The target was an acylphosphatase from Bacteroidota.

Target sequence: MTALQITISGRVQGVGFRYYIFRAAQELRIKGIIKNLPDGKVYIEAEGDPQNIEIFLEKCREGPPLAYVTHIHITECLPSGYNDFRVAYGY

Starting antibody Fv, numbered sequentially along each chain: VH: QVQLQESGPGLVAPSQSLSITCTVSGFSRAFYRDNWVRQPPGKGLEWLGMILTSGSAYYNSALKSRLSISKDNSKSQVFLKMNSLHTDDTARYYCARANVWDMEYWGQGTTLTVSS VL: DIVLTQSPASLSASVGETVTITCRASGNIKNYLAWYQQKQGKSPQLLVYYADELADGVPSRFSGSGSGTQYSLKINSLQPEDFGSYYCQHDRFFTATFGGGTKLEIK

Backbone model:
């Protein structure tokens, strides 16, 4: 079980990014949360099988067609025990 | 202070196998990719493959049938094995660690000569 | 596999000149492109990632640009220490490919 905190910079808000990542998480059985940050970045907590987490990171870098990812910051963390993957609509 | 060092046999006969070890020190991040890259004398860089933190490996499609990349996390080592060597496999072999995608840290490389 | 075509293969220029090296991809690589410098007898060093972001410690006279299938590395006010070879590299879809390289010689 691998758990990461992921912060994504670039043109990543208002482009369908959170929905795109939500679908990737469902396909890869990733648990966690995604939310927009006030500074225009996207924040993700993700936990799952290590191999699926690596594929999930490629999805984060790719993003939906209108997205433009310029940087991804990753910190390993302890699993929080999420039972699903959710989109947060606030801070 | 991140250091990578390749260690290999130097000289190998054709049709034999190559084994090279990359030893990594001073790297503190938990998520990375280790790459193997070679450079024939006077020529450009050729990517051979990578191994992910999970142990999943990916290869240059033209060389895939002859390559094996593995690792030992307890020793901070990454291994390259190449079978069925020919003289055009003569090159300097580098390991490089990506801070996920970009190869930020490189070893000095080790020279392999394939000759009778 | 994506093929990267670098041009020119070699280039001679004087100190103080501005030079541009190009890298063309056979398919859209969505700015997943890096530039490396390799000085004679040394290992490659990362210069640029994400097409236009400078790696730590790289002088501001280096700049990357481009999108889609067309990318460039520009070196303003060329210095003697810039002599060497330059490689573009993409990493998309769990594969990486280097361009053929550009040898930069100082006149």
């Amino acid at each position: 079980m691998t758990a990461l905190q992921i912060t994504i910079s670039g043109r990543v808000q208002g482009v369908g990014f959170r929905y795109y990542i939500f679908r990737a998480a469902q396909e890869l059985r990733i648990k966690g949360i995604i939310k927009n940050l006030p500074d225009g970045k996207v924040y993700i907590e993700a936990e799952g099988d290590p191999q699926n987490i690596e594929i999930f990171l490629e999805k984060c870098r790719e993003g939906p067609p209108l997205a433009y990812v310029t940087h991804i910051h990753i910190t390993e963390c302890l699993p929080s025990g999420y039972n699903d993957f959710r989109v947060a609509y606030g801070y | 202070q991140v250091q990578l060092q390749e260690s290999g046999p130097g000289l190998v006969a054709p049709s034999q196998s190559l084994s090279i070890t990359c030893t990594v020190s001073g790297f503190s991040r938990a998520f990375y990719r280790d790459n193997w890259v070679r450079q024939p004398p006077g020529k450009g860089l050729e990517w051979l493959g990578m191994i992910l933190t999970s142990g999943s490996a990916y290869y240059n499609s033209a060389l895939k049938s002859r390559l094996s990349i593995s690792k030992d996390n307890s020793k901070s080592q990454v291994f390259l094995k190449m079978n069925s060597l020919h003289t055009d496999d003569t090159a300097r072999y580098y390991c490089a660690r990506a801070n996920v995608w970009d190869m930020e840290y490189w070893g000095q490389g080790t020279t392999l000569t394939v000759s009778s | 596999d994506i093929v990267l075509t670098q041009s020119p293969a070699s280039l001679s220029a004087s100190v103080g000149e501005t030079v541009t090296i190009t890298c063309r991809a056979s398919g859209n690589i969505k700015n997943y492109l890096a530039w490396y410098q390799q000085k004679q007898g040394k290992s490659p060093q990362l210069l640029v990632y994400y097409a236009d972001e400078l790696a730590d410690g790289v002088p501001s006279r280096f700049s990357g640009s481009g999108s889609g299938t067309q990318y460039s590395l520009k070196i303003n006010s060329l210095q003697p220490e810039d002599f060497g070879s330059y490689y573009c590299q993409h990493d998309r879809f769990f594969t990486a490919t280097f361009g053929g390289g550009t040898k930069l010689e100082i006149k």

Every structure and binding outcome here came from computation rather than experiment.

The first mutant combined VH p.Ser56Arg (CDR-H2) with VL p.Lys30Arg (CDR-L1), and seemed to leave predicted affinity about where it was. VL Arg30 kept the lysine's bonds to target Glu62 and added hydrogen bonds to the backbone of target Gly63 and Pro64, while VH Arg56 lost the serine's hydrogen bond to target Gln51. Gain and loss may have cancelled, and the starting sequence remained the working design.

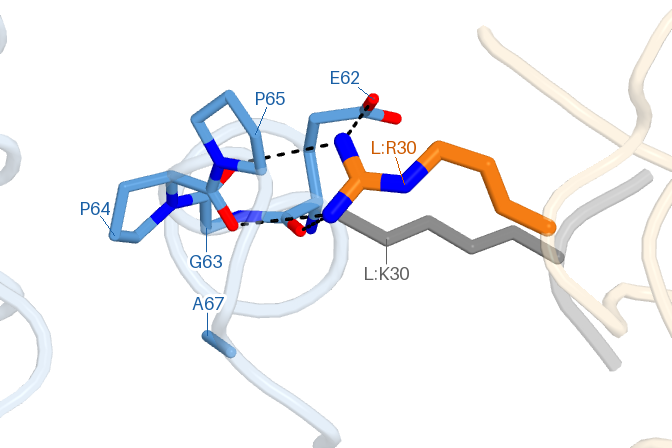
VL p.Lys30Arg beside target Glu62, Gly63 and Pro64, with the old side chain gray, the new one orange and target residues blue. In every panel, a dashed line is a polar contact in that particular model; the description keeps to bonds found in a majority of the models.

The predicted affinity of VL p.Arg92Asp (CDR-L3), set against the working design, came out far behind. The arginine had formed a salt bridge with target Glu62, and the mutant could not be placed reliably on the target. Facing one acid with another probably turned attraction into repulsion.

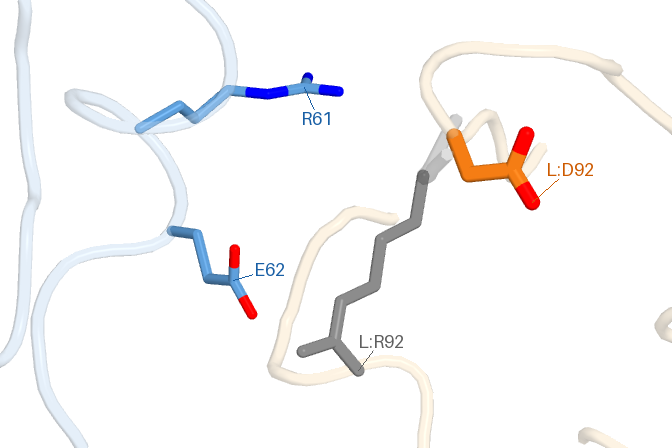
VL p.Arg92Asp with target Arg61 and Glu62.

The mutant pairing VH p.Ser54Arg (CDR-H2) with VL p.Phe94Pro (CDR-L3) was expected to bind less avidly than the working design. The binder shifted, and VH Arg54 traded the serine's side-chain hydrogen bond to target Glu54 for a salt bridge with target Glu76. VL Pro94 lost the phenylalanine's packing against target Glu58. Either mutation could have been responsible.

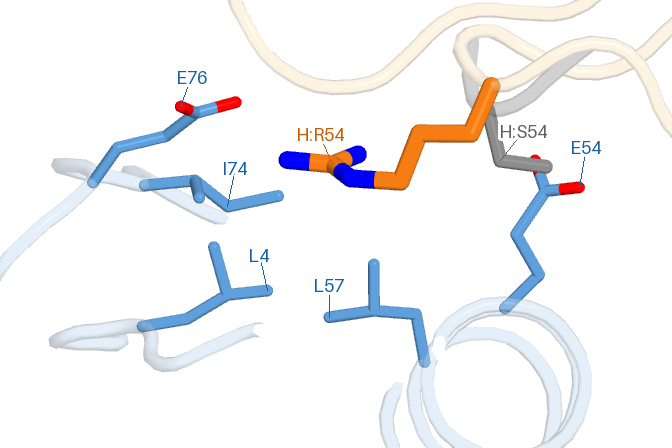
VH p.Ser54Arg near target Leu4, Glu54 and Glu76, with the old binder laid onto the new pose.

VH p.Ala30Thr (CDR-H1) appeared to raise predicted affinity. Alanine had merely rested against target Glu76, whereas threonine hydrogen-bonded to it through both side chain and backbone, and neighbouring VH Phe31 gained a backbone bond there too. A small hydroxyl seemed to suit this acidic strand residue, although two CDR-H2 backbone bonds to target Glu54 were lost. This mutant became the working design.

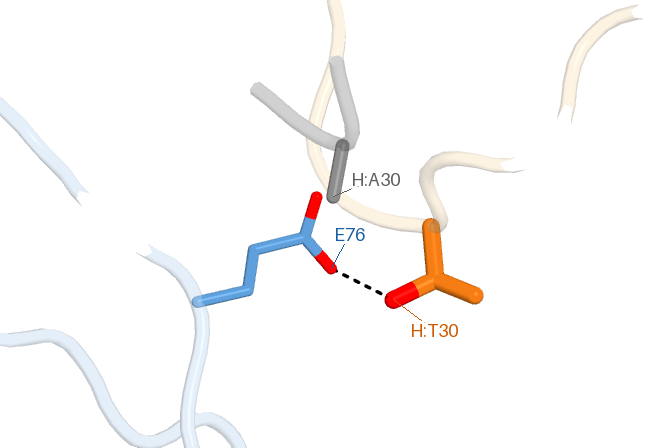
VH p.Ala30Thr with target Glu76.

Against that new working design, the modelled affinity of VL p.Tyr32Glu (CDR-L1) came out about even. Glutamate still lay against target Arg61, replacing the tyrosine's hydrogen bond to its backbone with a salt bridge. The exchange looked roughly equal, and it was not kept.

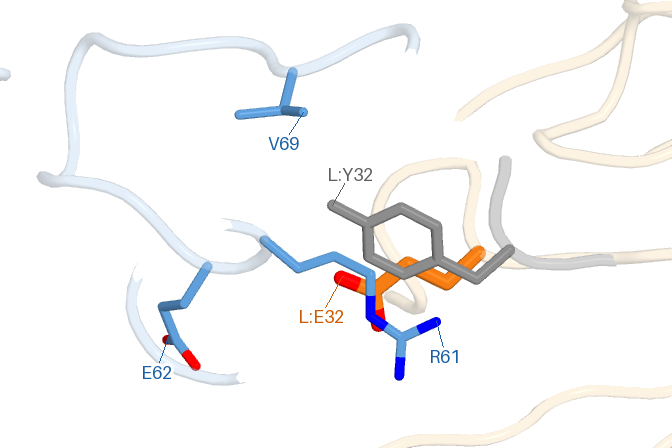
VL p.Tyr32Glu with target Arg61, Glu62 and Val69.

The VH p.Thr53Ile mutant (CDR-H2) was predicted to bind far less avidly. Threonine had only grazed target Glu54, and isoleucine did little more at target Glu54 and Pro50, while VH Phe31 lost its packing on target Glu76. A larger, nonpolar side chain may have disturbed the adjacent loops, but the contacts did not explain so large a drop.

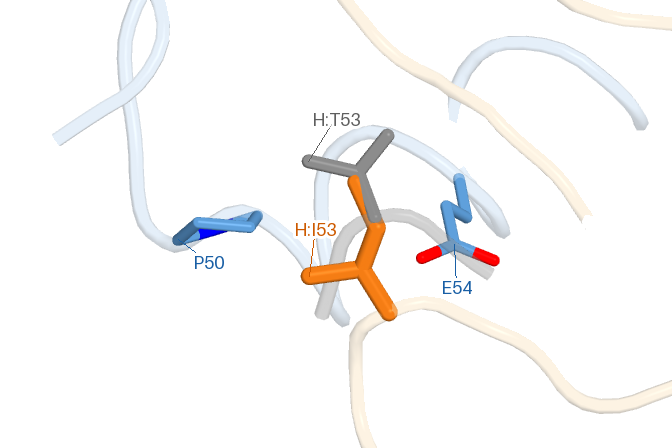
VH p.Thr53Ile with target Pro50 and Glu54.

Together, VH p.Trp101Lys (CDR-H3) and VL p.Tyr32Phe (CDR-L1) left predicted affinity much lower. The tryptophan had covered target Leu57, Arg61, Ile72 and Ile74 and hydrogen-bonded to target Glu58; lysine only brushed target His71. VL Phe32 still lay against target Arg61 but lacked the hydroxyl that had bonded to its backbone. Losing the broad ring from a largely hydrophobic patch was the likelier cause, though it was not tested alone.

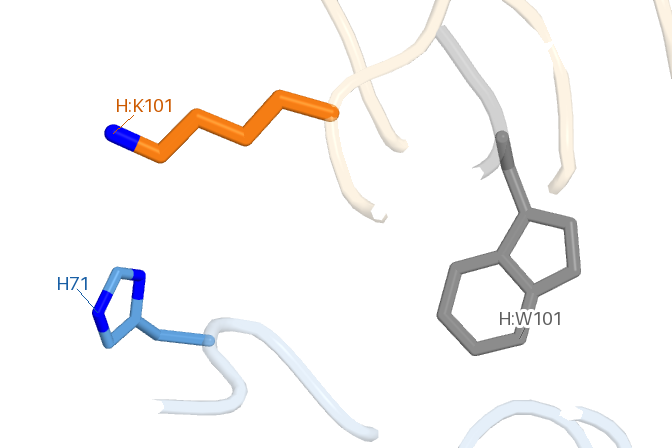
VH p.Trp101Lys near target His71, with the old binder laid onto the new pose.

The computed affinity of VH p.Leu52Val (CDR-H2) with VL p.Glu53Leu (CDR-L2) fell behind that of the working design. VH Val52 sat against target Glu54 as leucine had. VL Leu53 packed against target Thr70, whereas the glutamate had made only glancing contact with target His71. These contacts did not account for the decline.

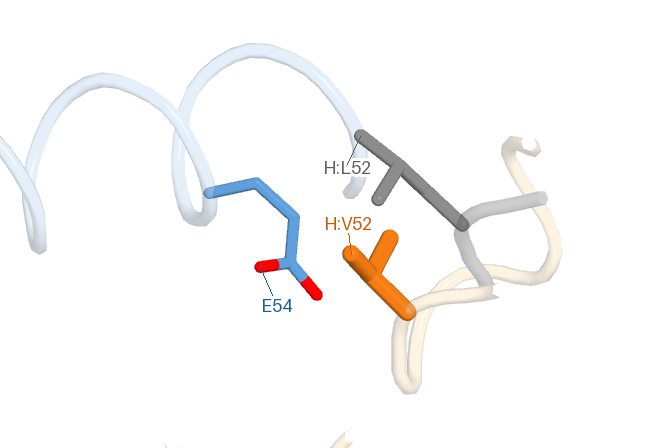
VH p.Leu52Val with target Glu54.

The mutant carrying VH p.Phe31Tyr (CDR-H1) and VH p.Ser56Asn (CDR-H2) was predicted to bind less avidly. VH Phe31 had touched target Thr2, Leu4, Ile53, Glu54, Leu57 and Glu76, but tyrosine retained only target Glu54 and Leu57. Its hydroxyl perhaps fitted poorly among the nonpolar side chains. VH Asn56 also gave up the hydrogen bond to target Gln51, so the cost could not be assigned to one mutation.

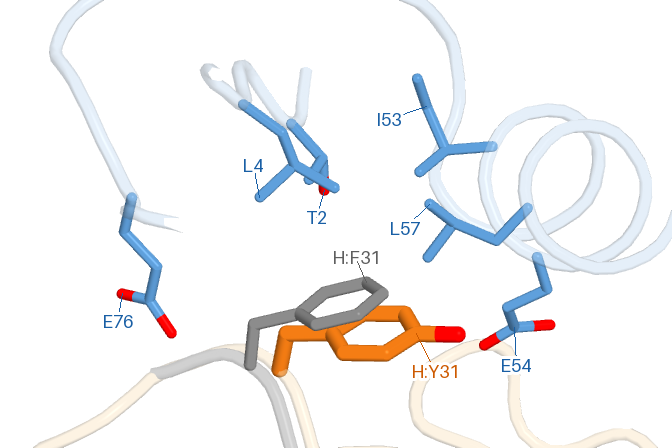
VH p.Phe31Tyr among target Thr2, Leu4, Ile53, Glu54, Leu57 and Glu76.

VH p.Leu52Thr (CDR-H2) with VL p.Tyr32Asn (CDR-L1) seemed to leave modelled affinity higher. VH Thr52 kept the leucine's packing on target Glu54 and added a hydrogen bond, which the similarly shaped valine could not offer. VH Ser54 also regained bonds to that glutamate, while VH Arg33 lost a salt bridge to it. VL Asn32 stayed against target Arg61 without the tyrosine's hydrogen bond. The added bonds to target Glu54 plausibly helped, though neither mutation was isolated. Both entered the working design.

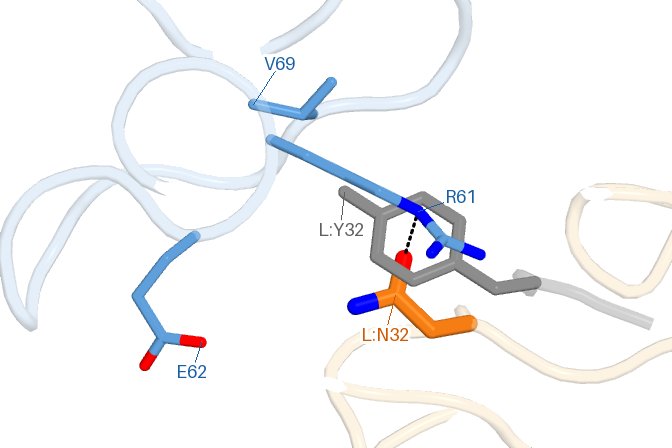
VL p.Tyr32Asn with target Arg61, Glu62 and Val69.

The predicted affinity of VH p.Phe31Val (CDR-H1), set against this updated design, came out ahead. Valine touched only target Leu4, giving up the ring's contacts with target Thr2, Ile53, Glu54 and Leu57 and a backbone bond to target Glu76. Meanwhile, VH Thr53 recovered a backbone hydrogen bond to target Glu54. A compact hydrophobe may have let CDR-H2 settle better than either aromatic residue had. The mutation was carried forward.

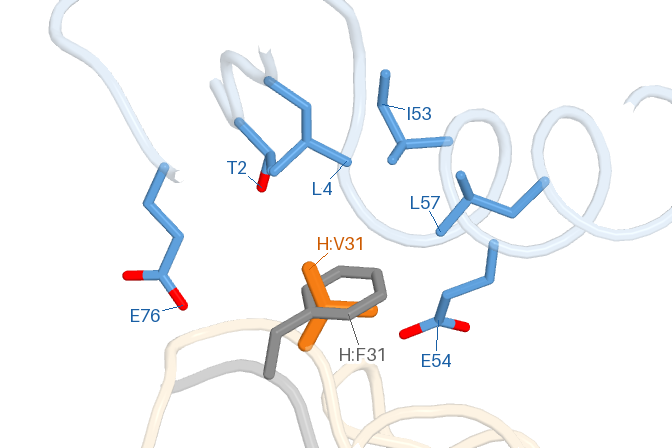
VH p.Phe31Val near target Thr2, Leu4, Ile53, Glu54, Leu57 and Glu76.

The VL p.Asp91Ser mutant (CDR-L3) was expected to bind about as well as the working design, and was not adopted. Serine kept the backbone bond to target Arg61 and replaced the salt bridge with a hydrogen bond. It also removed a negative charge close to target Glu58, which may have offset that loss.

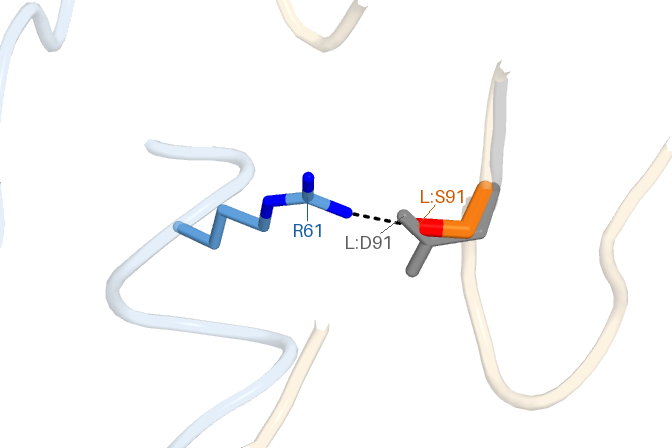
VL p.Asp91Ser with target Arg61.

VH p.Thr53Ser (CDR-H2) with VH p.Asn99Ser (CDR-H3) appeared to leave predicted affinity unchanged, so the working design stood. VH Ser53 bonded to target Glu54 through its side chain, where threonine had used its backbone, and VH residue 99 had no lasting target contact in either form. Unlike isoleucine, serine preserved the small, polar character of VH position 53.

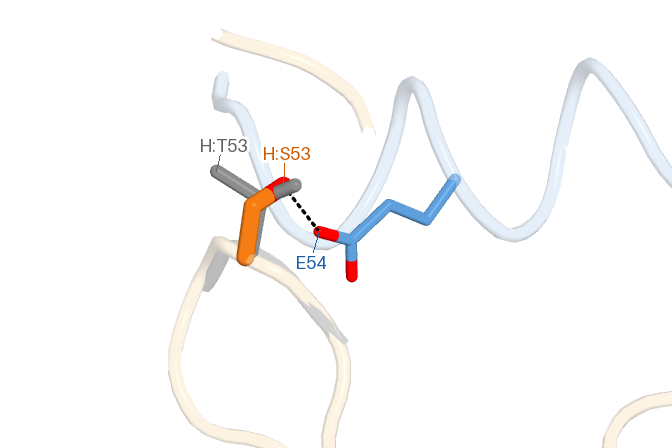
VH p.Thr53Ser with target Glu54.

The modelled affinity of VH p.Ser54Gly (CDR-H2) came out behind. Glycine made backbone hydrogen bonds to target Gln51 and Glu54, but lost the serine's hydroxyl bond to target Glu54 and its packing against target Pro50 and Gln51. Backbone bonds alone apparently could not replace that side chain, and glycine may also have loosened the loop.

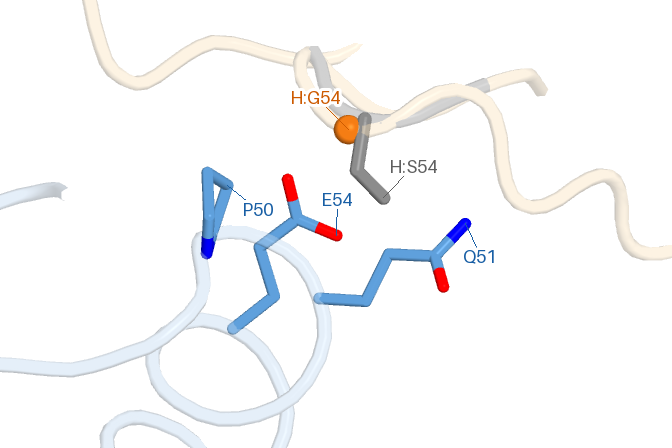
VH p.Ser54Gly with target Pro50, Gln51 and Glu54.

The VL p.Glu53Arg mutant (CDR-L2) was predicted to bind far less avidly. Glutamate had lightly touched target Thr70 and His71, arginine barely reached target Thr70, and VL Lys30 lost a hydrogen bond to the backbone of target Ala67. Such small changes did not explain the result, although both this mutant and the earlier one with leucine here had removed a negative charge.

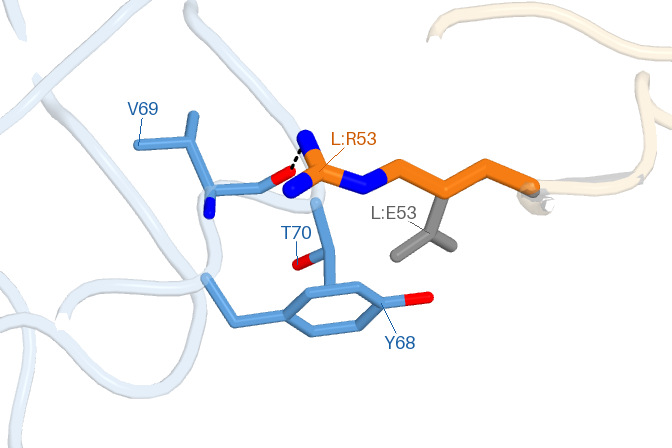
VL p.Glu53Arg near target Tyr68, Val69 and Thr70, with the old binder laid onto the new pose.

VH p.Ser54Leu (CDR-H2) with VL p.Phe94Ile (CDR-L3) seemed to lower predicted affinity. The binder adopted a different pose, in which VH Leu54 lay against target Leu4, Glu54, Ile74 and Glu76 without the serine's hydrogen bonds. VL Ile94 only skimmed target Ile55, whereas phenylalanine had covered target Glu54, Ile55 and Glu58. As in the earlier mutant at these two positions, their effects could not be separated.

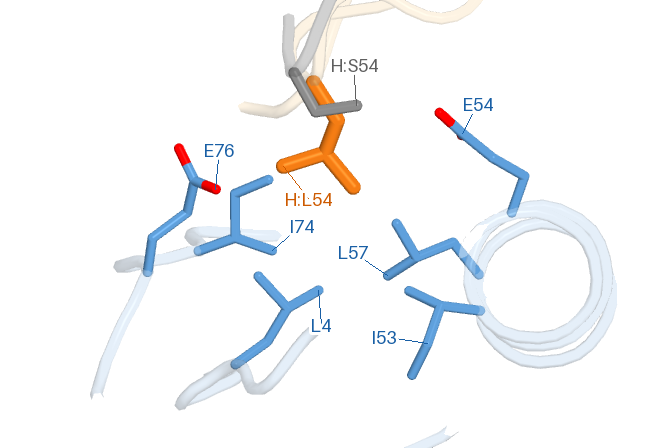
VH p.Ser54Leu near target Leu4, Glu54, Ile74 and Glu76, with the old binder laid onto the new pose.

The computed affinity of VL p.Asn31Asp (CDR-L1) came out about even with the working design. Both residues packed against target Tyr68 and hydrogen-bonded to it, so the added charge seemed to matter little. The asparagine was retained.

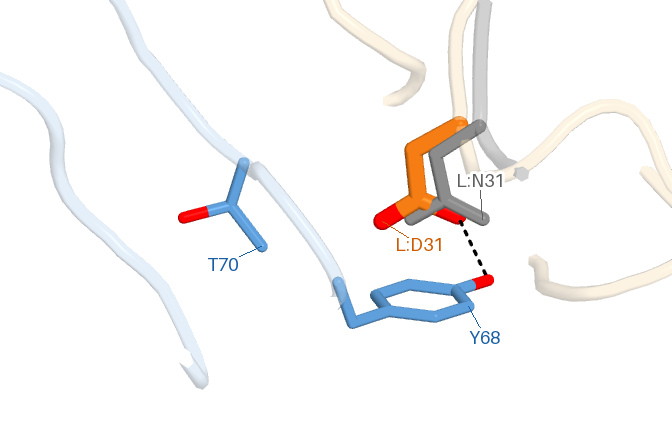
VL p.Asn31Asp with target Tyr68 and Thr70.

The best design overall carried VH p.Ala30Thr, VH p.Phe31Val, VH p.Leu52Thr and VL p.Tyr32Asn. It was predicted to bind far better than the starting antibody, with a confidently modelled interface.

Final sequence: VH: QVQLQESGPGLVAPSQSLSITCTVSGFSRTVYRDNWVRQPPGKGLEWLGMITTSGSAYYNSALKSRLSISKDNSKSQVFLKMNSLHTDDTARYYCARANVWDMEYWGQGTTLTVSS VL: DIVLTQSPASLSASVGETVTITCRASGNIKNNLAWYQQKQGKSPQLLVYYADELADGVPSRFSGSGSGTQYSLKINSLQPEDFGSYYCQHDRFFTATFGGGTKLEIK

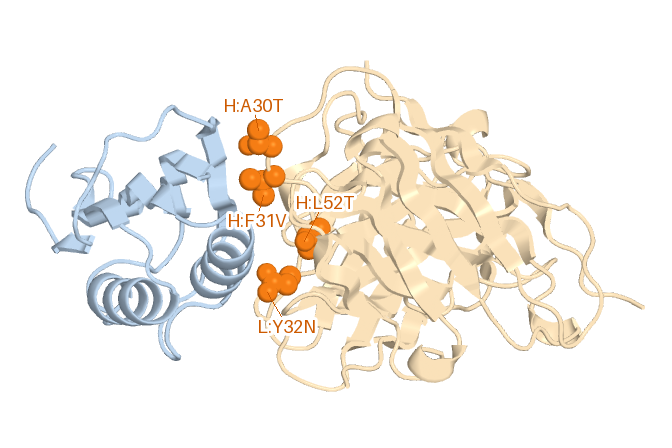
The whole final complex, with the target pale blue, the binder pale orange and side chains that differ from the start as orange spheres.

The predictions favored small hydroxyl side chains facing the target's acids: VH Thr30 at target Glu76, and VH Thr52 and Ser54 at target Glu54, with threonine or serine at VH 53. They preferred compact, hydrophobic VH Val31 at target Leu4, even though phenylalanine touched more of the surface. The best models kept broad aromatic rings elsewhere, with VH Trp101 over target Leu57, Arg61, Ile72 and Ile74, and VL Phe94 along target Glu54, Ile55 and Glu58, though both were only ever replaced alongside another mutation. Positive charges met the helix acids, VL Arg92 at target Glu62 and VH Arg33 at target Glu58. Around target Arg61 and Tyr68, several polar residues were tolerated at VL 31, 32 and 91.

The predictions disfavored an acid at VL 92, isoleucine at VH 53 and arginine in place of VL Glu53, despite how little the latter two positions touched the target. Every mutant that replaced VH Ser54 or VH Trp101 also fell behind in predicted binding, so both looked worth preserving.